The target is ketosteroid isomerase from Pseudonocardiaceae.

Target sequence: MTDTATRSAVGIVEDGYAAFLRGDIPALLALLDPQVSWTEAEGSAYAGTFVGHDALVQGVFLPLGEDWESFTPVPAEFFHCGGTVIAVGAFEGTHRSTGASMTSRFAHLFRLRDGRIVEFESINDTYTVRAAMT

Starting binder sequence: NKFEDMMAELGLDPDDPETPLIMAATYMQRAHNAKKAEEAEEAIDNLIEFVKEYAGPKSPILANFMTPDRFKRIVGIYEKKKEKLKAEEAAQ

Structure prediction before any mutation:
């Protein structure tokens, strides 16, 4: 396997997490296809499939900032196969209204095409996240 | 104007209907991530000025998202953060 294509795909995903961590929304969106399909787990308070940058910002990124004092995805392991990168890690967060802190394990699935993320799916422990919100 | 200059700096097309929402989100995120009271104040002031100018005919998308109640809530959240940072700075 050539490591150039593999590192590029994982590198793009790593850049996405870094942009999210520093709150650089334009940099994050630049890594996402304009018609990206972003799916949050059905048990999540943010459940749904959001298509495009506008829907994603309104449905996920901004609500997270309103609801959580902090909310940080911390990837620990990356797997790459074909056009798919899987990041396994945990969300760490403190809910603004309840003051509760939580750690929730996730698997994030990224499909890449032409150097951009075209699909995303979060699979995570939605119970732990919701328990912190109440 | 300073907002169009910022759009250019961020690589955002000022004619894209989604750009005003992304601009507001950027100012909110800067307020959220601020580590000093001055940073929070600058981000909050820019957010307020931007929303007042763009949430309406210039951007129905931003207007639909940033309802008066949501706008007040968001500003309140980050004003509390600013005051917390001021207090921490005064205690040093």
């Amino acid at each position: 396997m050539t490591d150039t294509a593999t590192r590029s795909a994982v590198g793009i995903v790593e850049d996405g997490y870094a942009a999210f961590l520093r709150g650089d929304i334009p940099a994050l969106l630049a890594l996402l296809d304009p018609q990206v399909s972003w799916t949050e787990a059905e048990g999540s308070a943010y459940a749904g499939t959001f298509v495009g940058h506008d829907a994603l910002v309104q449905g996920v990124f901004l609500p997270l900032g309103e609801d959580w004092e902090s909310f940080t995805p911390v990837p620990a392991e990356f797997f790459h196969c074909g056009g798919t990168v899987i990041a396994v890690g945990a969300f760490e967060g403190t809910h603004r209204s309840t003051g509760a802190s939580m750690t929730s394990r996730f698997a994030h699935l990224f499909r890449l095409r032409d150097g951009r993320i075209v699909e995303f799916e979060s699979i995570n422990d939605t119970y732990t996240v919701r328990a912190a919100m109440t | 104007n300073k907002f169009e200059d910022m759009m250019a700096e961020l690589g955002l097309d000022p004619d894209d209907p989604e750009t005003p929402l992304i601009m507001a989100a950027t100012y909110m995120q800067r307020a959220h991530n601020a580590k000093k009271a001055e940073e929070a104040e600058e981000a909050i002031d820019n957010l307020i000025e931007f929303v007042k100018e763009y949430a309406g005919p210039k951007s129905p998308i931003l207007a639909n998202f940033m309802t008066p109640d949501r706008f007040k809530r968001i500003v309140g959240i980050y004003e509390k953060k600013k005051e917390k940072l001021k207090a921490e700075e005064a205690a040093q």

Nothing was measured in a lab: every structure and every outcome here is a computer prediction.

Trial 1 made the edit F65M in the binder's fourth helix, and predicted binding became much stronger. The phenylalanine had rested against the target's Q58 and L62, whereas the methionine lay against V57 and L62. The whole binder shifted as well: its A25 reached the target's I25, and its E18 left the target's D54 to hydrogen-bond with H53. A flexible chain probably suited this hydrophobic patch better than a rigid ring, and the shift also eased a meeting of two negative charges. This design became the current lead.

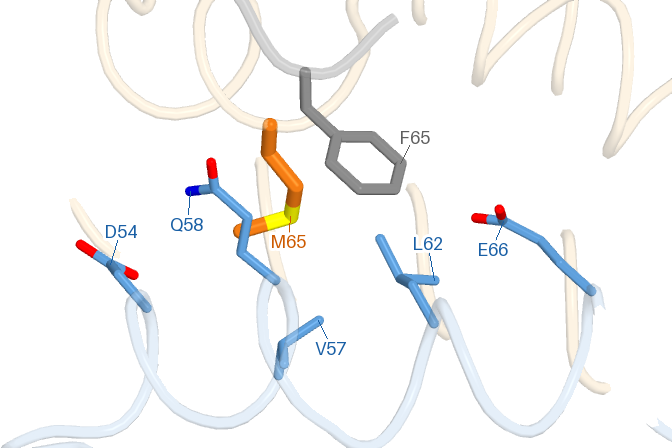
F65M near the target's V57, Q58 and L62, with the old side chain in gray, the new one in orange and target residues in blue. Throughout, dashed lines are the polar contacts of just the one model drawn; the discussion ignores those that don't recur across predictions.

Trial 2 combined E18Y, M65L, R70L and R73Q, and ranked far lower than the current lead. The binder could no longer be placed reliably on the target. In the lead, R70 and R73 on the binder's fifth helix both formed salt bridges with the target's E66, and R70 also hydrogen-bonded to the backbone of Q58. Leucine and glutamine carry no charge to pair with E66, which is a plausible cause, though the four edits cannot be separated.

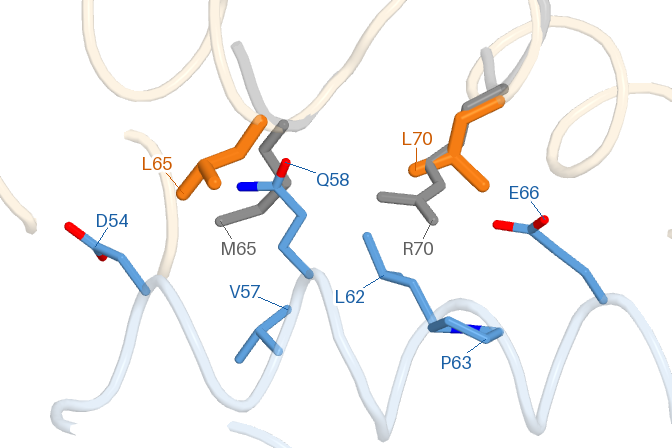
M65L and R70L, laid onto the earlier design's pose, near the target's V57, Q58, L62 and E66.

In trial 3, N33K brought a large predicted loss. The asparagine, on the binder's second helix, had made a hydrogen bond to the backbone of the target's R22, while the lysine only grazed that residue. A short amide seems to have had the right reach for this bond, and a positive charge may also have been unwelcome beside an arginine.

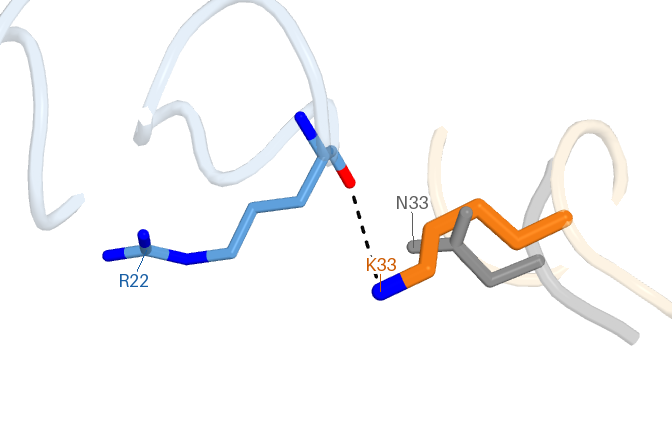
N33K beside the target's R22.

Trial 4 paired Q29M with I74V and left predicted binding about the same, so the lead was kept. The binder's Q29 had lain against the target's loop residues G23 and D24, and methionine kept the contact with D24. At binder position 74, isoleucine had brushed the target's L62 and E66, and valine brushed only E66. Neither position appeared to depend much on these exact side chains.

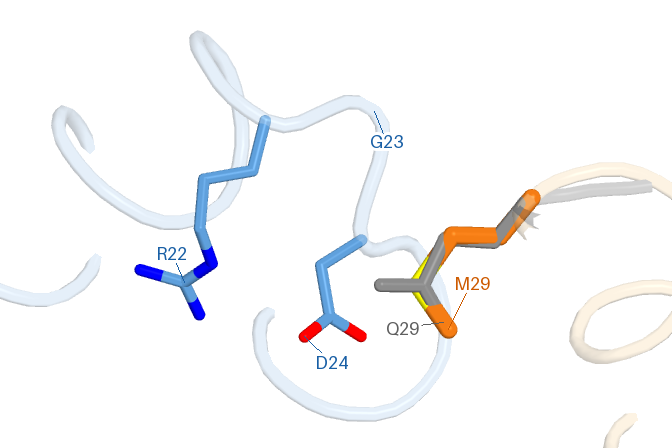
Q29M beside the target's R22, G23 and D24.

Trial 5 introduced E18R and I61K, and predicted binding was much weaker, with no dependable placement of the binder. The edits replaced the glutamate that hydrogen-bonded to the target's H53 and the isoleucine that sat against its D54. Positive charges near an aspartate might look attractive on paper, but any such attraction apparently failed to make up for the original contacts. Either edit, or both, could have been responsible.

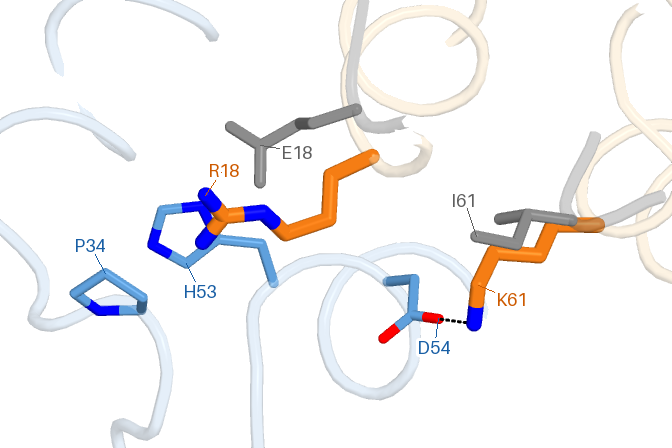
E18R and I61K with the target's P34, H53 and D54.

With I22V and R73P, trial 6 ranked far lower. The binding arrangement again became uncertain. The binder's I22 had leaned on the target's P26, and valine offers less reach. R73P removed a salt bridge to the target's E66 and put a proline inside a helix, where it cannot donate the usual backbone hydrogen bond. The proline looks the more disruptive edit, but that is an inference.

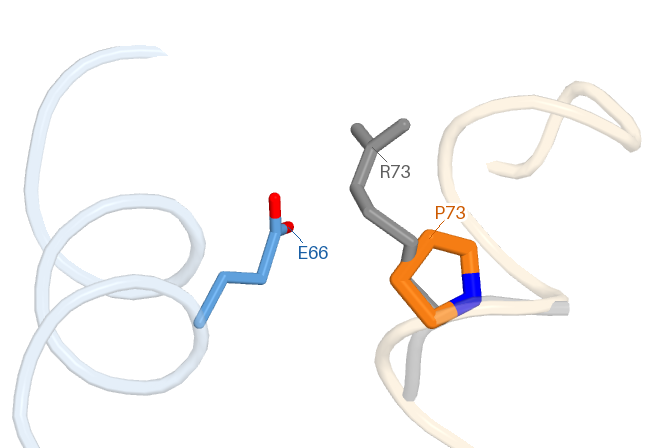
R73P, laid onto the earlier design's pose, near the target's E66.

Trial 7 tested R73H alone, and the result was a large predicted loss. Histidine still lay against the target's E66, and the binder's I74 came into closer contact with it too, but the salt bridge from position 73 was gone. Histidine is shorter than arginine and mostly uncharged at neutral pH. This suggests that the position needed a charge pair, and that simply touching E66 was not enough.

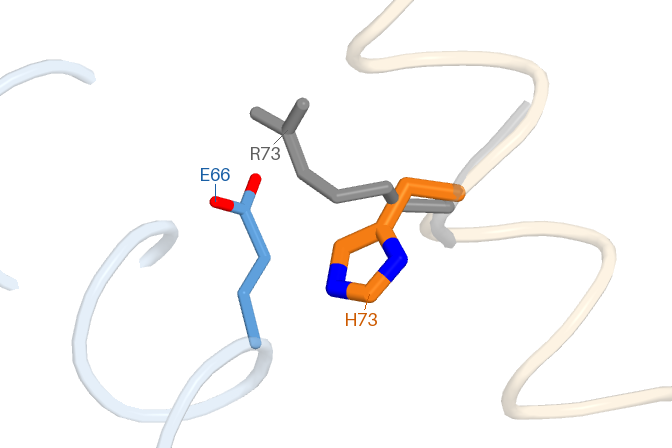
R73H beside the target's E66.

Trial 8 made N33R, I61L, R70H and I74F together, and fell far down the ranking. No reliable bound arrangement emerged. The variant gave up the asparagine that bonded to the target's R22 backbone and the arginine that engaged its Q58, L62 and E66. It also put a bulky ring at binder position 74. With several possible causes, no single edit could be blamed.

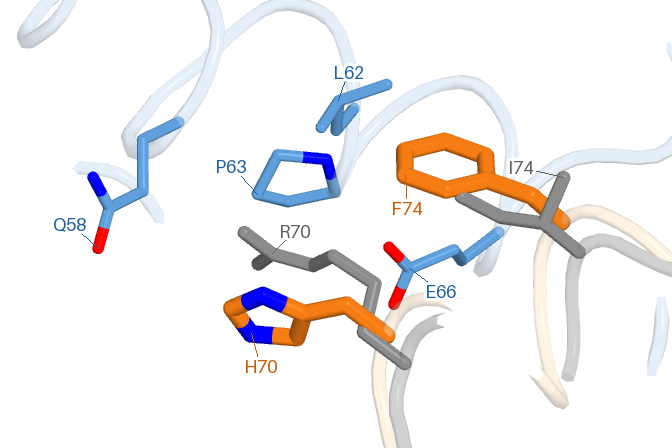
R70H and I74F, laid onto the earlier design's pose, near the target's Q58, L62, P63 and E66.

Trial 9 took I61L by itself, and predicted binding was weaker. Both side chains sat against the target's D54 from the binder's fourth helix, so the contacts do not explain the difference. Isoleucine branches closer to the backbone than leucine, and that shape may have fitted better.

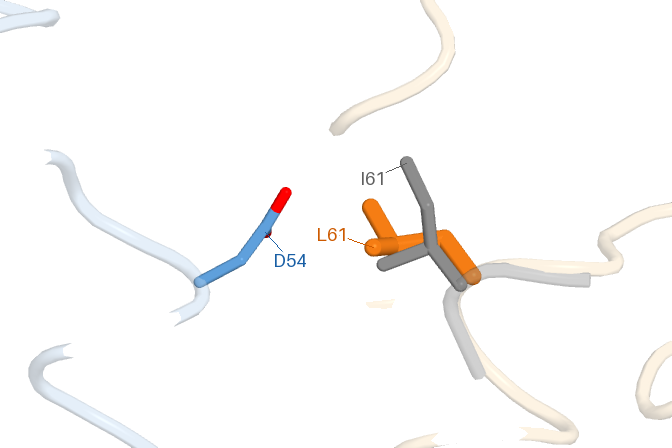
I61L beside the target's D54.

Trial 10 combined N1S, Q29M, M66F and I74V for a predicted gain. In a binder loop, M66 had only skimmed the target's L62, whereas F66 settled against it. The binder's L21 also picked up a contact with the target's H53. Position 1 had no lasting contact before or after, and the edits at 29 and 74 had made little difference in trial 4. Extra hydrophobic cover on L62 from F66 is therefore the likeliest explanation, although that edit was not isolated. All four edits were carried into the current lead.

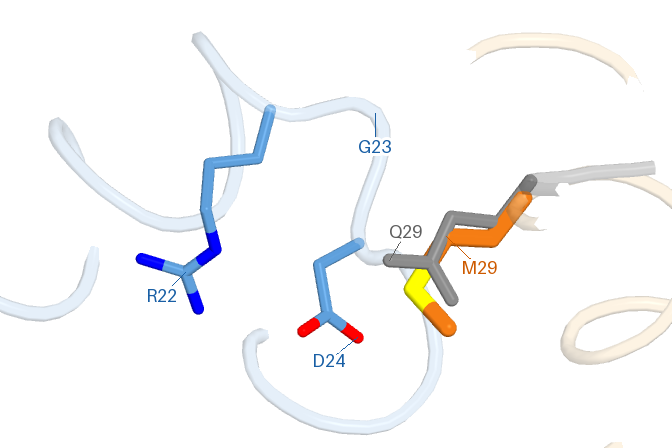
Q29M beside the target's R22, G23 and D24.

In trial 11, M28V made predicted binding much weaker. Methionine had stretched from the binder's second helix to the target's L62, while valine kept no steady hold on the target. A closer contact between the binder's V74 and the target's E66 did not compensate. Valine was probably too short to reach L62, and it is also less comfortable in a helix.

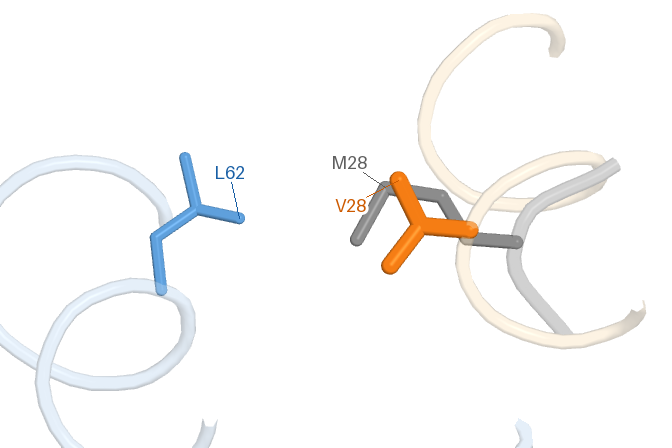
M28V near the target's L62.

Trial 12, with A25L and H32K, ranked higher. The binder's A25 had touched the target's I25 and P26, and leucine kept both while extending to V57. At binder position 32, histidine had grazed the target's R22 and G23, and lysine grazed only G23. The binder's L21 lost its contact with H53. Fuller filling of the hydrophobic patch by leucine is a reasonable reading, though the two edits were only tested together. Both went forward into the current lead.

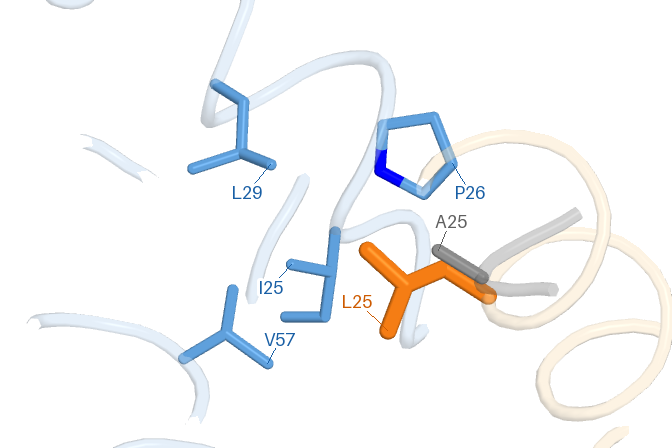
A25L among the target's I25, P26, L29 and V57.

Trial 13 made E18P, a large predicted loss. The glutamate had sat against the target's H53 and hydrogen-bonded to it, despite being near the like charge of D54. Proline made no lasting contact. Farther away, the binder's L25 lost the target's I25, and R70 lost its bond to the Q58 backbone. Proline cannot form the side-chain bond and may have disturbed the second helix, which would account for the wider changes.

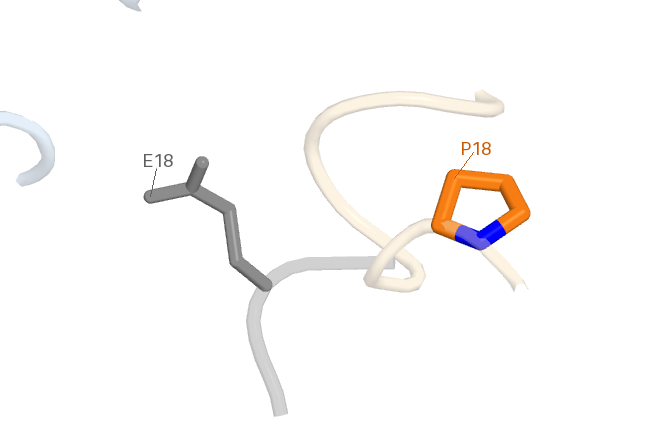
E18P, with the old binder laid onto the new pose and no target residue close enough to be drawn.

Trial 14 paired E18Y with I61E and ranked lower. Tyrosine preserved both the contact and the hydrogen bond with the target's H53, and removed one negative charge near D54. However, E61 brought another and only just reached D54, where isoleucine had sat firmly. The binder's L21 also lost the target's V57, while K32 moved against G23. Repulsion at position 61 is the more obvious suspect, but tyrosine was not tested alone.

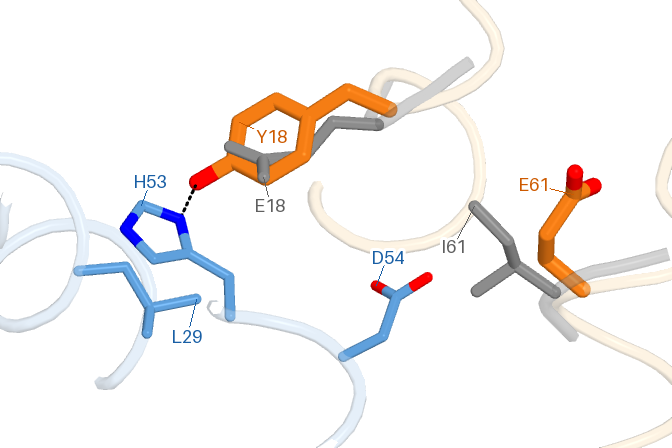
E18Y and I61E with the target's L29, H53 and D54.

I61R and F66D, in trial 15, left predicted binding much weaker. Arginine made only glancing contact with the target's D54, with no salt bridge, and aspartate lost the phenylalanine's hold on L62. The neighboring binder residue M65 came away from the target's D54 and V57 as well. Two hydrophobic side chains had become charged at once, which probably loosened this whole stretch of the interface.

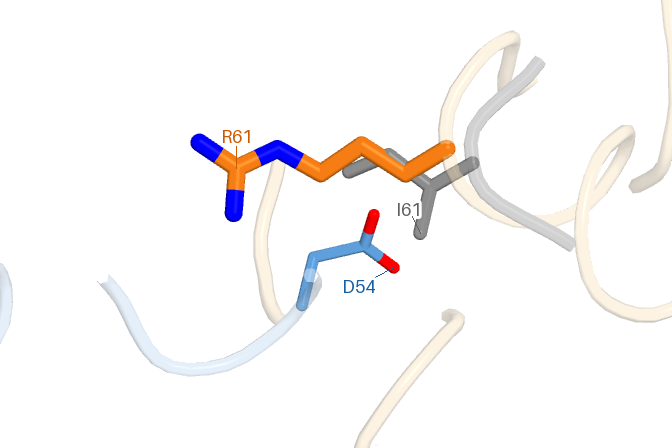
I61R beside the target's D54.

Trial 16 tried K32Q with M65H and ranked far below the current lead. Both new residues made hydrogen bonds, Q32 to the target's R96 and E69 backbone, and H65 to its E66. But histidine kept only L62 of the methionine's partners, and the binder shifted. Its L21 lost the target's V57, L25 lost P26, and M29 lost D24. Some contacts of the starting design returned, including E18 against the target's D54. A ring at position 65 may favor that earlier seating, though K32Q could have contributed.

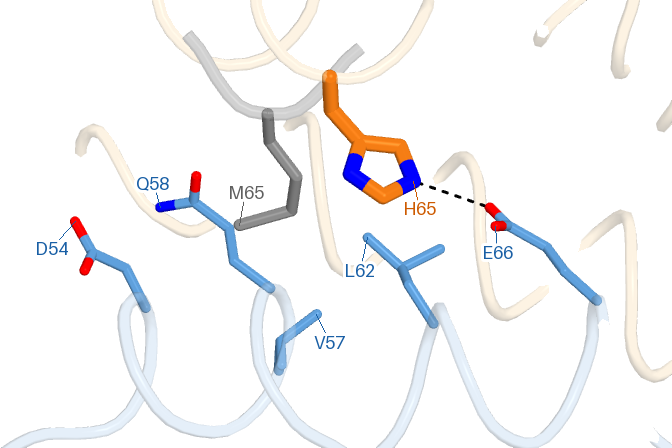
M65H near the target's D54, V57, Q58, L62 and E66.

Trial 17 made M29Y and I77W, and the predicted loss was large. Tyrosine added the target's R22 to the existing contacts with G23 and D24. Tryptophan, on the binder's fifth helix, added the target's G65 to E66 and R96. The contacts do not explain the outcome, though large rings may have been awkward against these mostly polar surfaces.

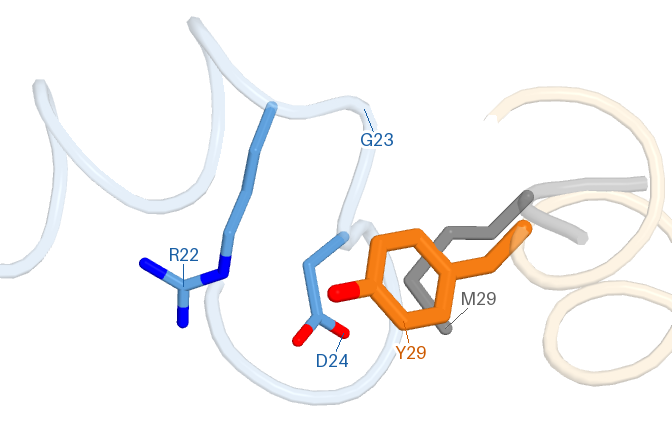
M29Y beside the target's R22, G23 and D24.

Trial 18 combined M29Q, E41D, V74I and K84E with no real change in rank, and the current lead stayed. Glutamine lay against the target's G23 and D24 as methionine had, and I74 only brushed its L62 and E66. Binder positions 41 and 84 had no steady contact in either form. Undoing two of the edits from trial 10 at no evident cost supported the idea that they had contributed little.

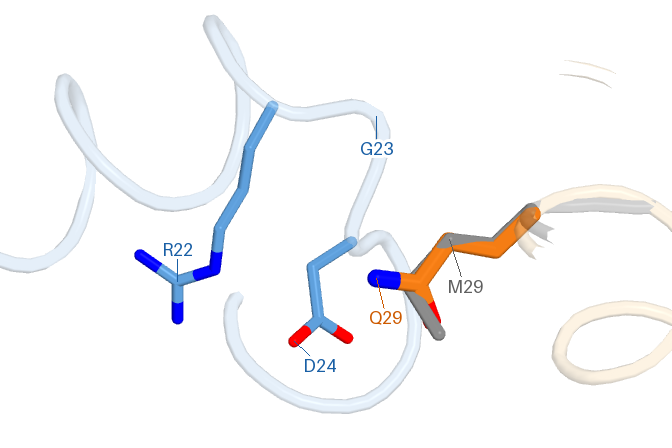
M29Q beside the target's R22, G23 and D24.

The best design overall was the one from trial 12, which ranked far higher than the start and had a confidently predicted interface. It carried N1S, A25L, Q29M, H32K, F65M, M66F and I74V.

Final binder sequence: SKFEDMMAELGLDPDDPETPLIMALTYMMRAKNAKKAEEAEEAIDNLIEFVKEYAGPKSPILANMFTPDRFKRVVGIYEKKKEKLKAEEAAQ

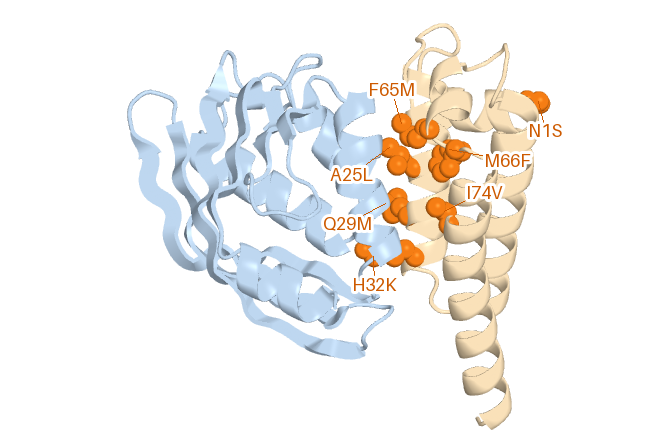
The whole final complex, with the target in pale blue, the binder in pale orange and the side chains that differ from the start as orange spheres.

For this target, the predictions favor hydrophobic cover over its I25, P26, V57 and L62. The binder supplied that with L21, I22, L25, M28, M65 and F66. The best-supported choices are methionine at 65, in place of phenylalanine, and the long reach of methionine at 28. Leucine at 25 and phenylalanine at 66 arrived with other edits, so their benefit is less certain.

Around that patch, the predictions favor specific polar partners: R70 and especially R73 for the target's E66, N33 for its R22 backbone, and a side chain at 18 that can hydrogen-bond to its H53. Isoleucine remained the preferred residue at binder position 61, beside the target's D54, and I77 stayed against its E66 and R96. Binder position 29 accepted glutamine or methionine, and 74 accepted isoleucine or valine.

The predictions argue against prolines in the contacting helices, shortening M28, and giving up the salt bridges or the N33 hydrogen bond. Variants with charges at binder positions 61 or 66, or with large rings at 29 and 77, also ranked lower, although those edits came in combinations. Extra contacts or hydrogen bonds were no guarantee of stronger predicted binding.